User: The surface this antibody Fv covers is a mostly helical face of peptide chain release factor 2 from Sphingobacteriales.

The target sequence: MTYKEQYLYLKQKTADSYNLWIKAQNQLASDEDGFLNEQLWDNLEFSASDLQKSQNEFNKFCSIIRKGKFSAHDILGEQQACA

The starting Fv: VH: QVQLVQSGAEVKKPGSSVKVSCKASGGPISAFGISWVRQAPGQGLEWMGWIYALLSETNYAQKFQGRVIITADESSNTAYMELNSLKSEDTAVYYCAKLYILYDPEKGTITIMAIKIWGQGTMVTVSS VL: DIVLTQTPLSLPVSLGDQASISCRSSQSLLNSNGYTLLHWYLQKPGQSPKLLIYKVSYRLSGVPDRFSGSGSGTDFTLKISRVEAEDLGVYFCSQSDEDNRITFGAGTKLELK

Computed backbone of the complex, before any changes:
Amino acid sequence: MTYKEQYLYLKQKTADSYNLWIKAQNQLASDEDGFLNEQLWDNLEFSASDLQKSQNEFNKFCSIIRKGKFSAHDILGEQQACA
Amino acid sequence: QVQLVQSGAEVKKPGSSVKVSCKASGGPISAFGISWVRQAPGQGLEWMGWIYALLSETNYAQKFQGRVIITADESSNTAYMELNSLKSEDTAVYYCAKLYILYDPEKGTITIMAIKIWGQGTMVTVSS
Amino acid sequence: DIVLTQTPLSLPVSLGDQASISCRSSQSLLNSNGYTLLHWYLQKPGQSPKLLIYKVSYRLSGVPDRFSGSGSGTDFTLKISRVEAEDLGVYFCSQSDEDNRITFGAGTKLELK
Repeated sequence: MTYKEQYLYLKQKTADSYNLWIKAQNQLASDEDGFLNEQLWDNLEFSASDLQKSQNEFNKFCSIIRKGKFSAHDILGEQQACA
Repeated sequence: QVQLVQSGAEVKKPGSSVKVSCKASGGPISAFGISWVRQAPGQGLEWMGWIYALLSETNYAQKFQGRVIITADESSNTAYMELNSLKSEDTAVYYCAKLYILYDPEKGTITIMAIKIWGQGTMVTVSS
Repeated sequence: DIVLTQTPLSLPVSLGDQASISCRSSQSLLNSNGYTLLHWYLQKPGQSPKLLIYKVSYRLSGVPDRFSGSGSGTDFTLKISRVEAEDLGVYFCSQSDEDNRITFGAGTKLELK
């Protein structure tokens, strides 16, 4: 797996986690009794935890890119996006 | 179920600082917000500030702006509240509490919906 | 910041009495998202506060139905239809505003006559 392929994978994984977190937000906000539904809050917090993990993986990978000597073709635009 | 366990009681001199810890279990601390609330002996509840580490957001009550620093450490799953330049009127029980937060992606803002789960409190006594 | 004024500050009762506690805000608590984030807590001696009523009138799971909340705008009320010994303590209202800043009322001590 090239560094570009890993970057795109981690970026997509983070985007997917974000979208699940937003979906949980919408479910909670649309329910009139949402605050009383602890399952909806648990789902929201589980999705927030997954988002944090995905973001941490992405940030760790971006740190490796910044430290390493990589091909300009493979990563220059990606390094700036990681900033 | 999230639980919040706070550090032990402290006795401090005026002019010093205190740093109270709040360790979360049952969930990662960045997944929810942490608010700090104090209560002087025989008095009411006073909000100090909160942190929502997932979005790197903090908010401080005007009264404490410049004296309070609220942080979270994901590796230890612990939030901290540091209060500087202590005075005798800072003698209080300090609580950490879990915030229930909704995020609105269209506005890019959060809403603090409630405080529900509280730590056991930490007594800080400031005396000469 | 929004000021919450509770009355009375002390409410002596006999067990079985109805109790009524007022919380008045310095400005309307209806926010731009349509929420009224006014909550009620009970704090028993030596304990952390416990959330009883969320968003004016919604009782949390495990809160007896003798507790009811009502109100709108700037005027809010917590009622206890038949006070029991476990209900004694200090009641606080709270709010969070458009800037996510939180304030509490001064508290109402529910105590035996």

Advisor: That face mixes aromatic, aliphatic, polar and acidic side chains. All structures and binding outcomes here are computed, not measured. Numbering runs sequentially along each chain.

User: How does binding shift, if at all, with heavy-chain phenylalanine 32 to isoleucine and light-chain tyrosine 58 to asparagine?

Advisor: Predicted binding hardly shifts, so the starting design stays. Heavy-chain Ile32 sits closer against target Glu45, while light-chain Asn58 gives up faint contacts with target Glu32, Asp33 and Leu36.

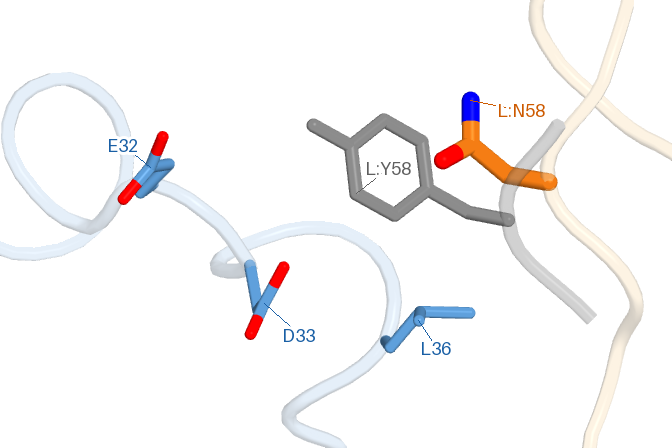
Light-chain tyrosine 58 to asparagine, old side chain gray and new orange, with target Glu32, Asp33 and Leu36 in blue. The close-ups each come from a single predicted structure, whose polar contacts are dashed; the description keeps to bonds found in a majority of the models.

User: Evaluate heavy-chain alanine 31 to glycine with tyrosine 100 to arginine: better, worse or equivalent?

Advisor: A better predicted binder, and now the best design so far. Heavy-chain Tyr100 lies against target Phe35 and Trp41; arginine keeps the tryptophan contact and adds a salt bridge to target Glu38. Heavy-chain Gly31, like alanine, only grazes the target. Positive charge plausibly suits this acidic patch, though neither mutation is isolated.

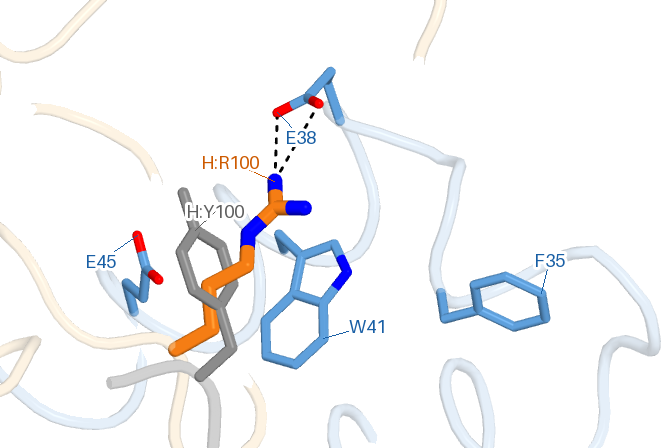
Heavy-chain tyrosine 100 to arginine, with target Phe35, Glu38, Trp41 and Glu45.

User: Does heavy-chain phenylalanine 32 to leucine with proline 105 to aspartate strengthen the hold?

Advisor: No, predicted binding gets far weaker, and no reliable pose emerges. Beforehand, heavy-chain Phe32 rests on target Glu45 and heavy-chain Pro105 on target Ile22. Aspartate may loosen the loop and put charge against a nonpolar surface, but leucine could also contribute.

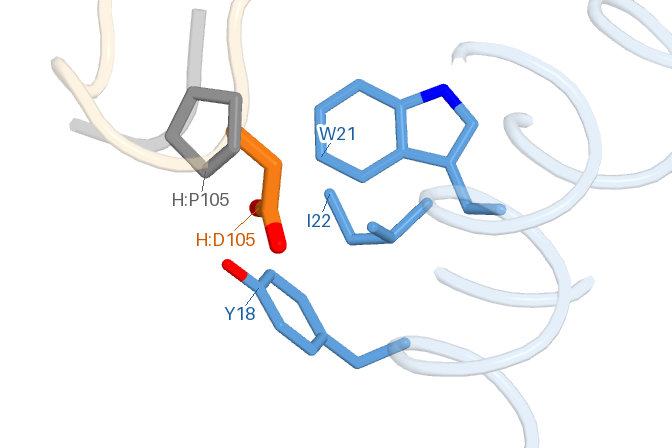
Heavy-chain proline 105 to aspartate, overlaid on the earlier pose, with target Tyr18, Trp21 and Ile22.

User: State how heavy-chain phenylalanine 32 to asparagine with arginine 100 to asparagine alters the interaction.

Advisor: The modelled interaction is essentially unaltered, so neither mutation is kept. The asparagines maintain contact with target Glu45 and Trp41, respectively. The salt bridge from heavy-chain 100 to target Glu38 disappears, suggesting it is dispensable.

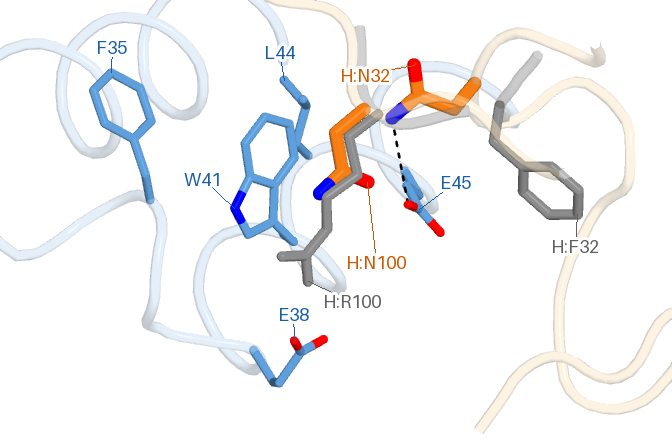
Heavy-chain arginine 100 and phenylalanine 32 to asparagine, with target Glu38, Trp41 and Glu45.

User: How does binding shift with heavy-chain proline 28 to serine and light-chain tyrosine 54 to leucine?

Advisor: It shifts upward in the prediction, making this the best design so far. Light-chain Leu54, a framework residue, reaches target Leu36 as well as Phe35, and light-chain Lys55 joins it on Phe35. Heavy-chain Ser28 largely loses proline's contacts with target Phe46 and Ser49, and nearby hydrogen bonds vanish. Better hydrophobic packing may outweigh those losses.

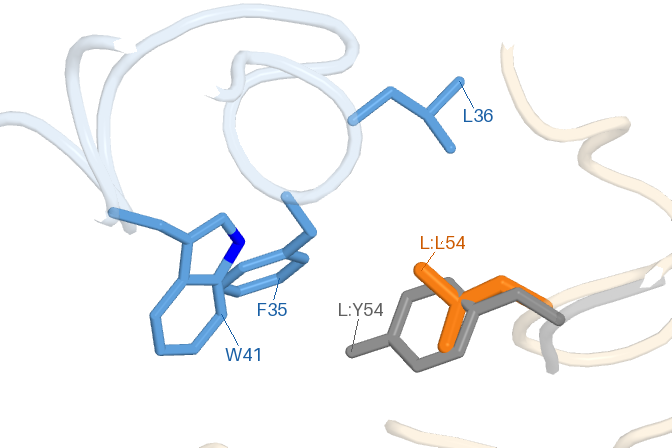
Light-chain tyrosine 54 to leucine, with target Phe35, Leu36 and Trp41.

User: Evaluate heavy-chain glycine 31 to serine with light-chain tyrosine 58 to asparagine.

Advisor: Equivalent, as modelled, and not carried forward. Heavy-chain Ser31 settles against target Glu45, Ala48 and Ser49, which glycine only skims, so a small side chain seems to fit. Light-chain Asn58 touches target Leu36, as tyrosine now does.

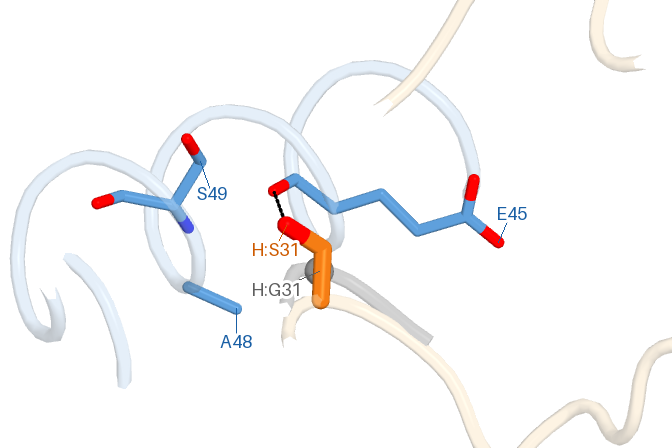
Heavy-chain glycine 31 to serine, with target Glu45, Ala48 and Ser49.

User: Does heavy-chain arginine 100 to aspartate with light-chain leucine 60 to phenylalanine strengthen binding?

Advisor: No, it is predicted to weaken. Heavy-chain Asp100 still meets target Trp41, but loses the bridge to target Glu38 and brings negative charge near target Glu45. Since asparagine is tolerated here, repulsion is a likely cause. Light-chain 60 makes little contact either way.

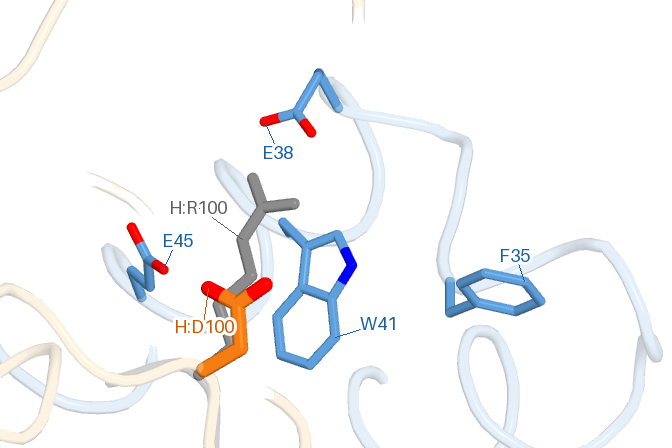
Heavy-chain arginine 100 to aspartate, with target Glu38, Trp41 and Glu45.

User: State how heavy-chain serine 30 to leucine with tyrosine 103 to tryptophan alters the interaction.

Advisor: The computed interaction is greatly diminished. Heavy-chain Tyr103 nestles against target Tyr18, Trp21 and Ile22, with a backbone hydrogen bond to target Gln25; tryptophan loses only Tyr18. Heavy-chain Leu30 touches target Ser49 in addition to Gln52. Either larger residue may fit poorly, but these contacts hardly explain so large a drop.

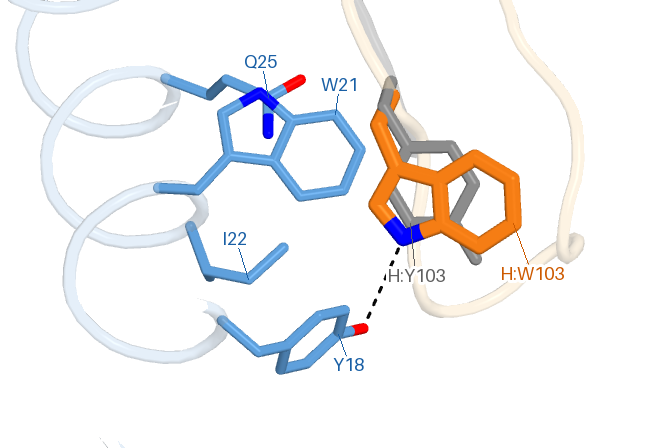
Heavy-chain tyrosine 103 to tryptophan, with target Tyr18, Trp21, Ile22 and Gln25.

User: How does binding shift with heavy-chain glycine 31 to leucine and light-chain tyrosine 35 to phenylalanine?

Advisor: Predicted binding shifts sharply downward. Heavy-chain Leu31 presses on target Ala48, Ser49 and Gln52, while heavy-chain Ser30, Phe32 and Leu54 each lose packing, suggesting that its bulk displaces them. Either light-chain ring contacts target Phe35.

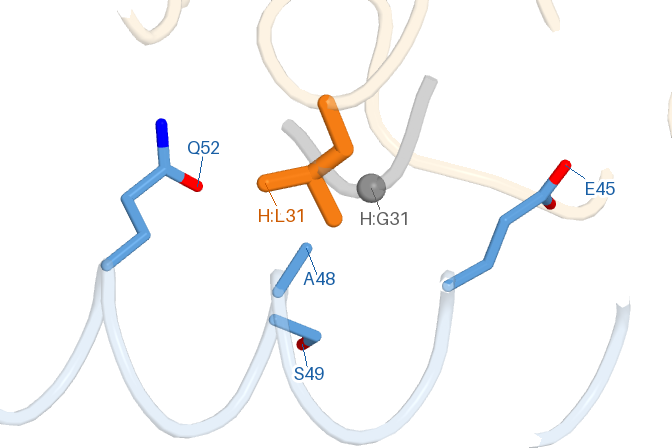
Heavy-chain glycine 31 to leucine, with target Glu45, Ala48, Ser49 and Gln52.

User: Evaluate heavy-chain tyrosine 103 to leucine with light-chain tyrosine 58 to phenylalanine.

Advisor: A far worse predicted binder. Heavy-chain Leu103 retains target Trp21 and the backbone bond to Gln25, but loses Tyr18 and Ile22, and heavy-chain Leu102 leaves target Trp41. Light-chain Phe58 stays on target Leu36, so the missing heavy-chain ring is the likelier cause.

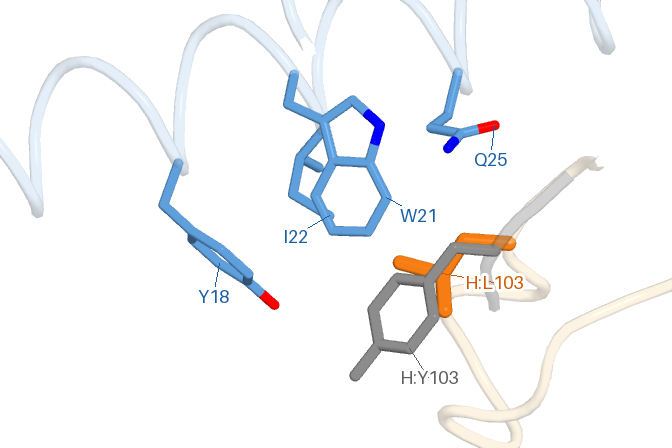
Heavy-chain tyrosine 103 to leucine, with target Tyr18, Trp21, Ile22 and Gln25.

User: Does heavy-chain tyrosine 103 to asparagine with light-chain leucine 54 to isoleucine strengthen the hold?

Advisor: No, modelled binding gets weaker. Heavy-chain Asn103 also loses target Tyr18 and Ile22, while light-chain Ile54 keeps target Phe35 and Leu36. The backbone bond to target Gln25 survives, but apparently cannot replace a ring's broad nonpolar contact.

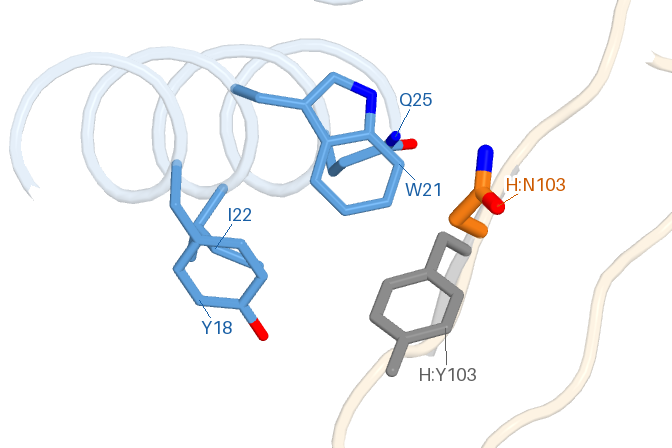
Heavy-chain tyrosine 103 to asparagine, with target Tyr18, Trp21, Ile22 and Gln25.

User: State how heavy-chain alanine 53 to tyrosine with methionine 113 to isoleucine alters the interaction.

Advisor: The predicted interaction is enhanced, and this mutant becomes the best design so far. Heavy-chain Tyr53 leans on target Gln52, which alanine scarcely reaches. Heavy-chain Ile113 covers target Phe35 and Trp41, as methionine does. The added surface, the stiffer branched side chain, or both may help.

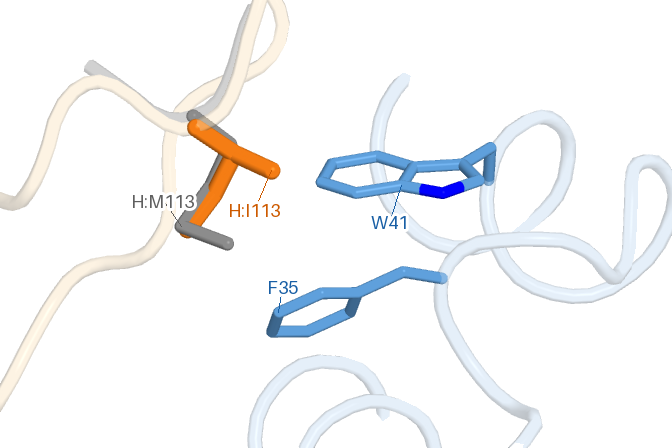
Heavy-chain methionine 113 to isoleucine, with target Phe35 and Trp41.

User: How does binding shift with heavy-chain glycine 31 to phenylalanine and arginine 100 to aspartate?

Advisor: It shifts far downward in the prediction. Heavy-chain Phe31 reaches target Trp21, Ala48, Leu51, Gln52 and Ile75, but heavy-chain Ser30, Phe32 and Tyr53 lose their packing. Heavy-chain Asp100 forfeits the bridge to target Glu38. Crowding and unsuitable charge probably both count.

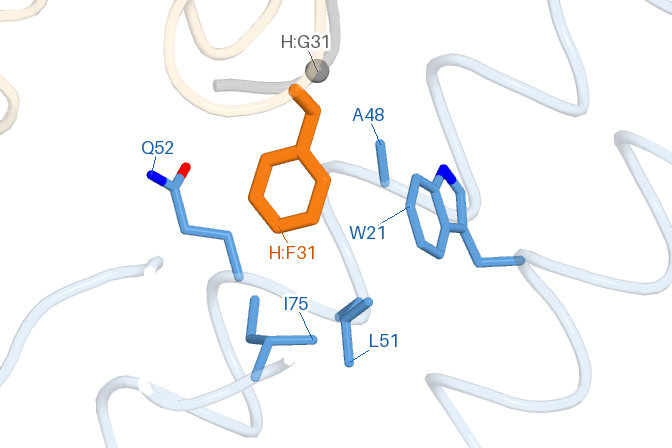
Heavy-chain glycine 31 to phenylalanine, the old binder overlaid on the new pose, with target Trp21, Ala48, Leu51, Gln52 and Ile75.

User: Evaluate heavy-chain tyrosine 52 to methionine with light-chain leucine 54 to glutamate.

Advisor: A far worse binder as computed, with no dependable pose to inspect. In the best design so far, heavy-chain Tyr52 only brushes target Trp21 and Ala48, whereas light-chain Leu54 covers target Phe35 and Leu36. Burying charge on that greasy pair is probably costly, though the tyrosine may also support its own loop.

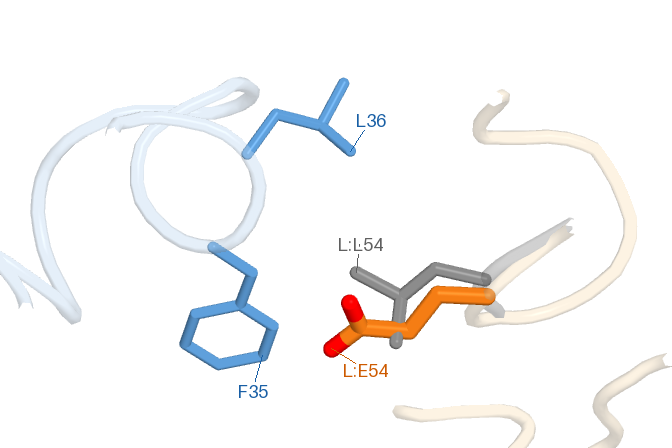
Light-chain leucine 54 to glutamate, overlaid on the earlier pose, with target Phe35 and Leu36.

User: Does heavy-chain leucine 54 to isoleucine with light-chain leucine 54 to tyrosine strengthen binding?

Advisor: No, it is expected to weaken. Heavy-chain Ile54 keeps target Ala48 and Leu51 but loses Trp21 and Gln52, perhaps because it branches closer to the backbone. Light-chain Tyr54 keeps target Phe35 and Leu36 and adds hydrogen bonds to their backbone, yet it reverses a mutation from an earlier improvement, so either change could be responsible.

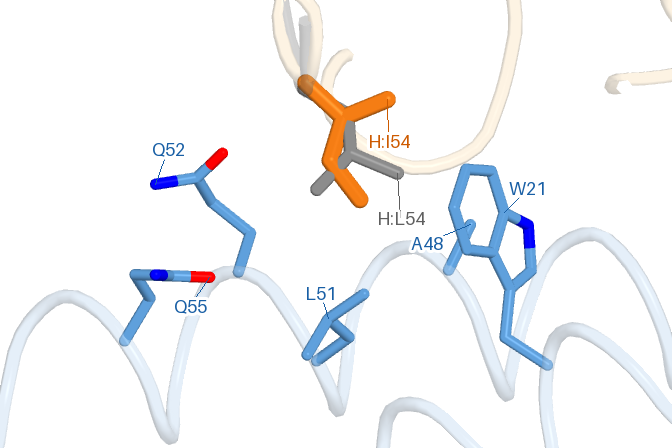
Heavy-chain leucine 54 to isoleucine, with target Trp21, Ala48, Leu51 and Gln52.

User: State how heavy-chain glycine 31 to histidine with leucine 102 to glycine alters the interaction.

Advisor: The modelled interaction is diminished, and the pose changes. Heavy-chain Gly102 loses leucine's contacts with target Leu28 and Phe35 and merely grazes Ala48, while heavy-chain His31 lands on target Phe46. Losing a hydrophobic anchor and adding bulk could each move the binder.

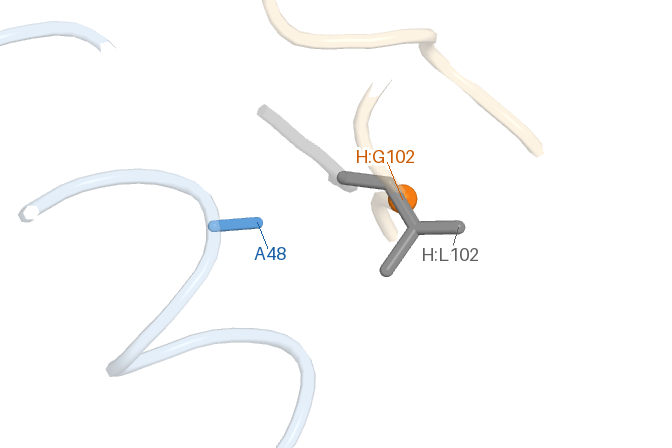
Heavy-chain leucine 102 to glycine, the old binder overlaid on the new pose, with target Ala48.

User: How does binding shift with heavy-chain tyrosine 103 to phenylalanine and light-chain tyrosine 58 to lysine?

Advisor: Predicted binding stays about level, so neither is kept. Heavy-chain Phe103 preserves tyrosine's contacts and touches target Tyr18, suggesting the hydroxyl is unnecessary. Light-chain Lys58 stays on target Leu36 and adds salt bridges to target Glu32 and Asp33 without evident benefit.

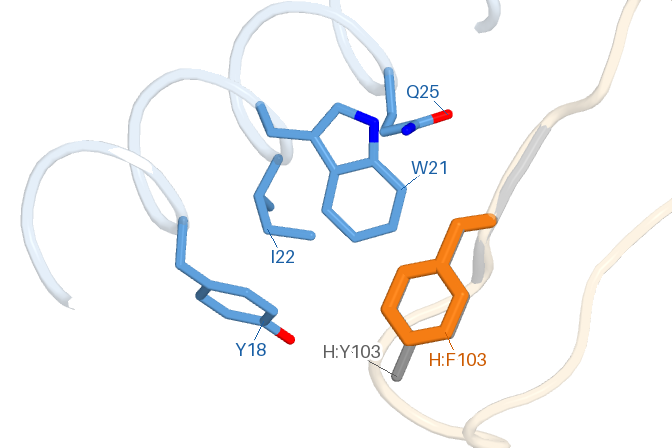
Heavy-chain tyrosine 103 to phenylalanine, with target Tyr18, Trp21, Ile22 and Gln25.

User: Which design is best overall?

Advisor: The one carrying heavy-chain Ser28, Gly31, Tyr53, Arg100 and Ile113 with light-chain Leu54. It is predicted to bind far better than the start, with a confidently modelled interface.

Its sequence: VH: QVQLVQSGAEVKKPGSSVKVSCKASGGSISGFGISWVRQAPGQGLEWMGWIYYLLSETNYAQKFQGRVIITADESSNTAYMELNSLKSEDTAVYYCAKLRILYDPEKGTITIIAIKIWGQGTMVTVSS VL: DIVLTQTPLSLPVSLGDQASISCRSSQSLLNSNGYTLLHWYLQKPGQSPKLLILKVSYRLSGVPDRFSGSGSGTDFTLKISRVEAEDLGVYFCSQSDEDNRITFGAGTKLELK

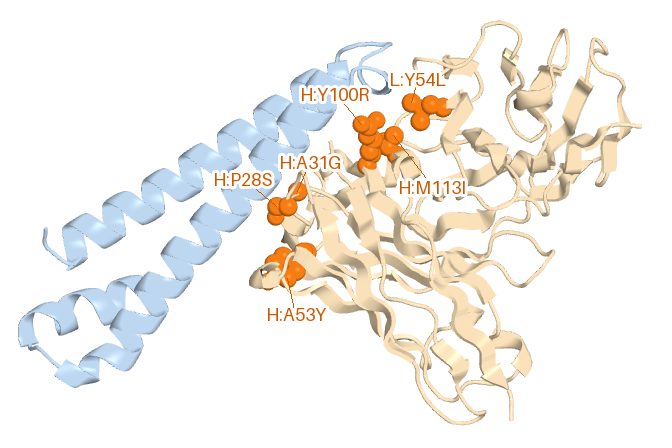
The final complex, target pale blue and binder pale orange, with mutated side chains as orange spheres.

User: What does this target want from a binder?

Advisor: The predictions favor nonpolar cover over target Phe35, Leu36 and Trp41, supplied by heavy-chain Leu102 and Ile113 and light-chain Leu54. Around target Trp21, they favor tyrosine or phenylalanine at heavy-chain 103 and leucine at heavy-chain 54, with heavy-chain Tyr53 on nearby target Gln52. Heavy-chain 31 does best small, as glycine or serine. Acidic target Glu38 and Glu45 are met by heavy-chain Lys98, Lys116 and Arg100, although neutral asparagine is tolerated at 100.

As far as paired mutations can show, the predictions disfavor bulk at heavy-chain 31, glycine at heavy-chain 102, tryptophan or nonaromatic residues at heavy-chain 103, and negative charge at heavy-chain 100 or 105 or light-chain 54.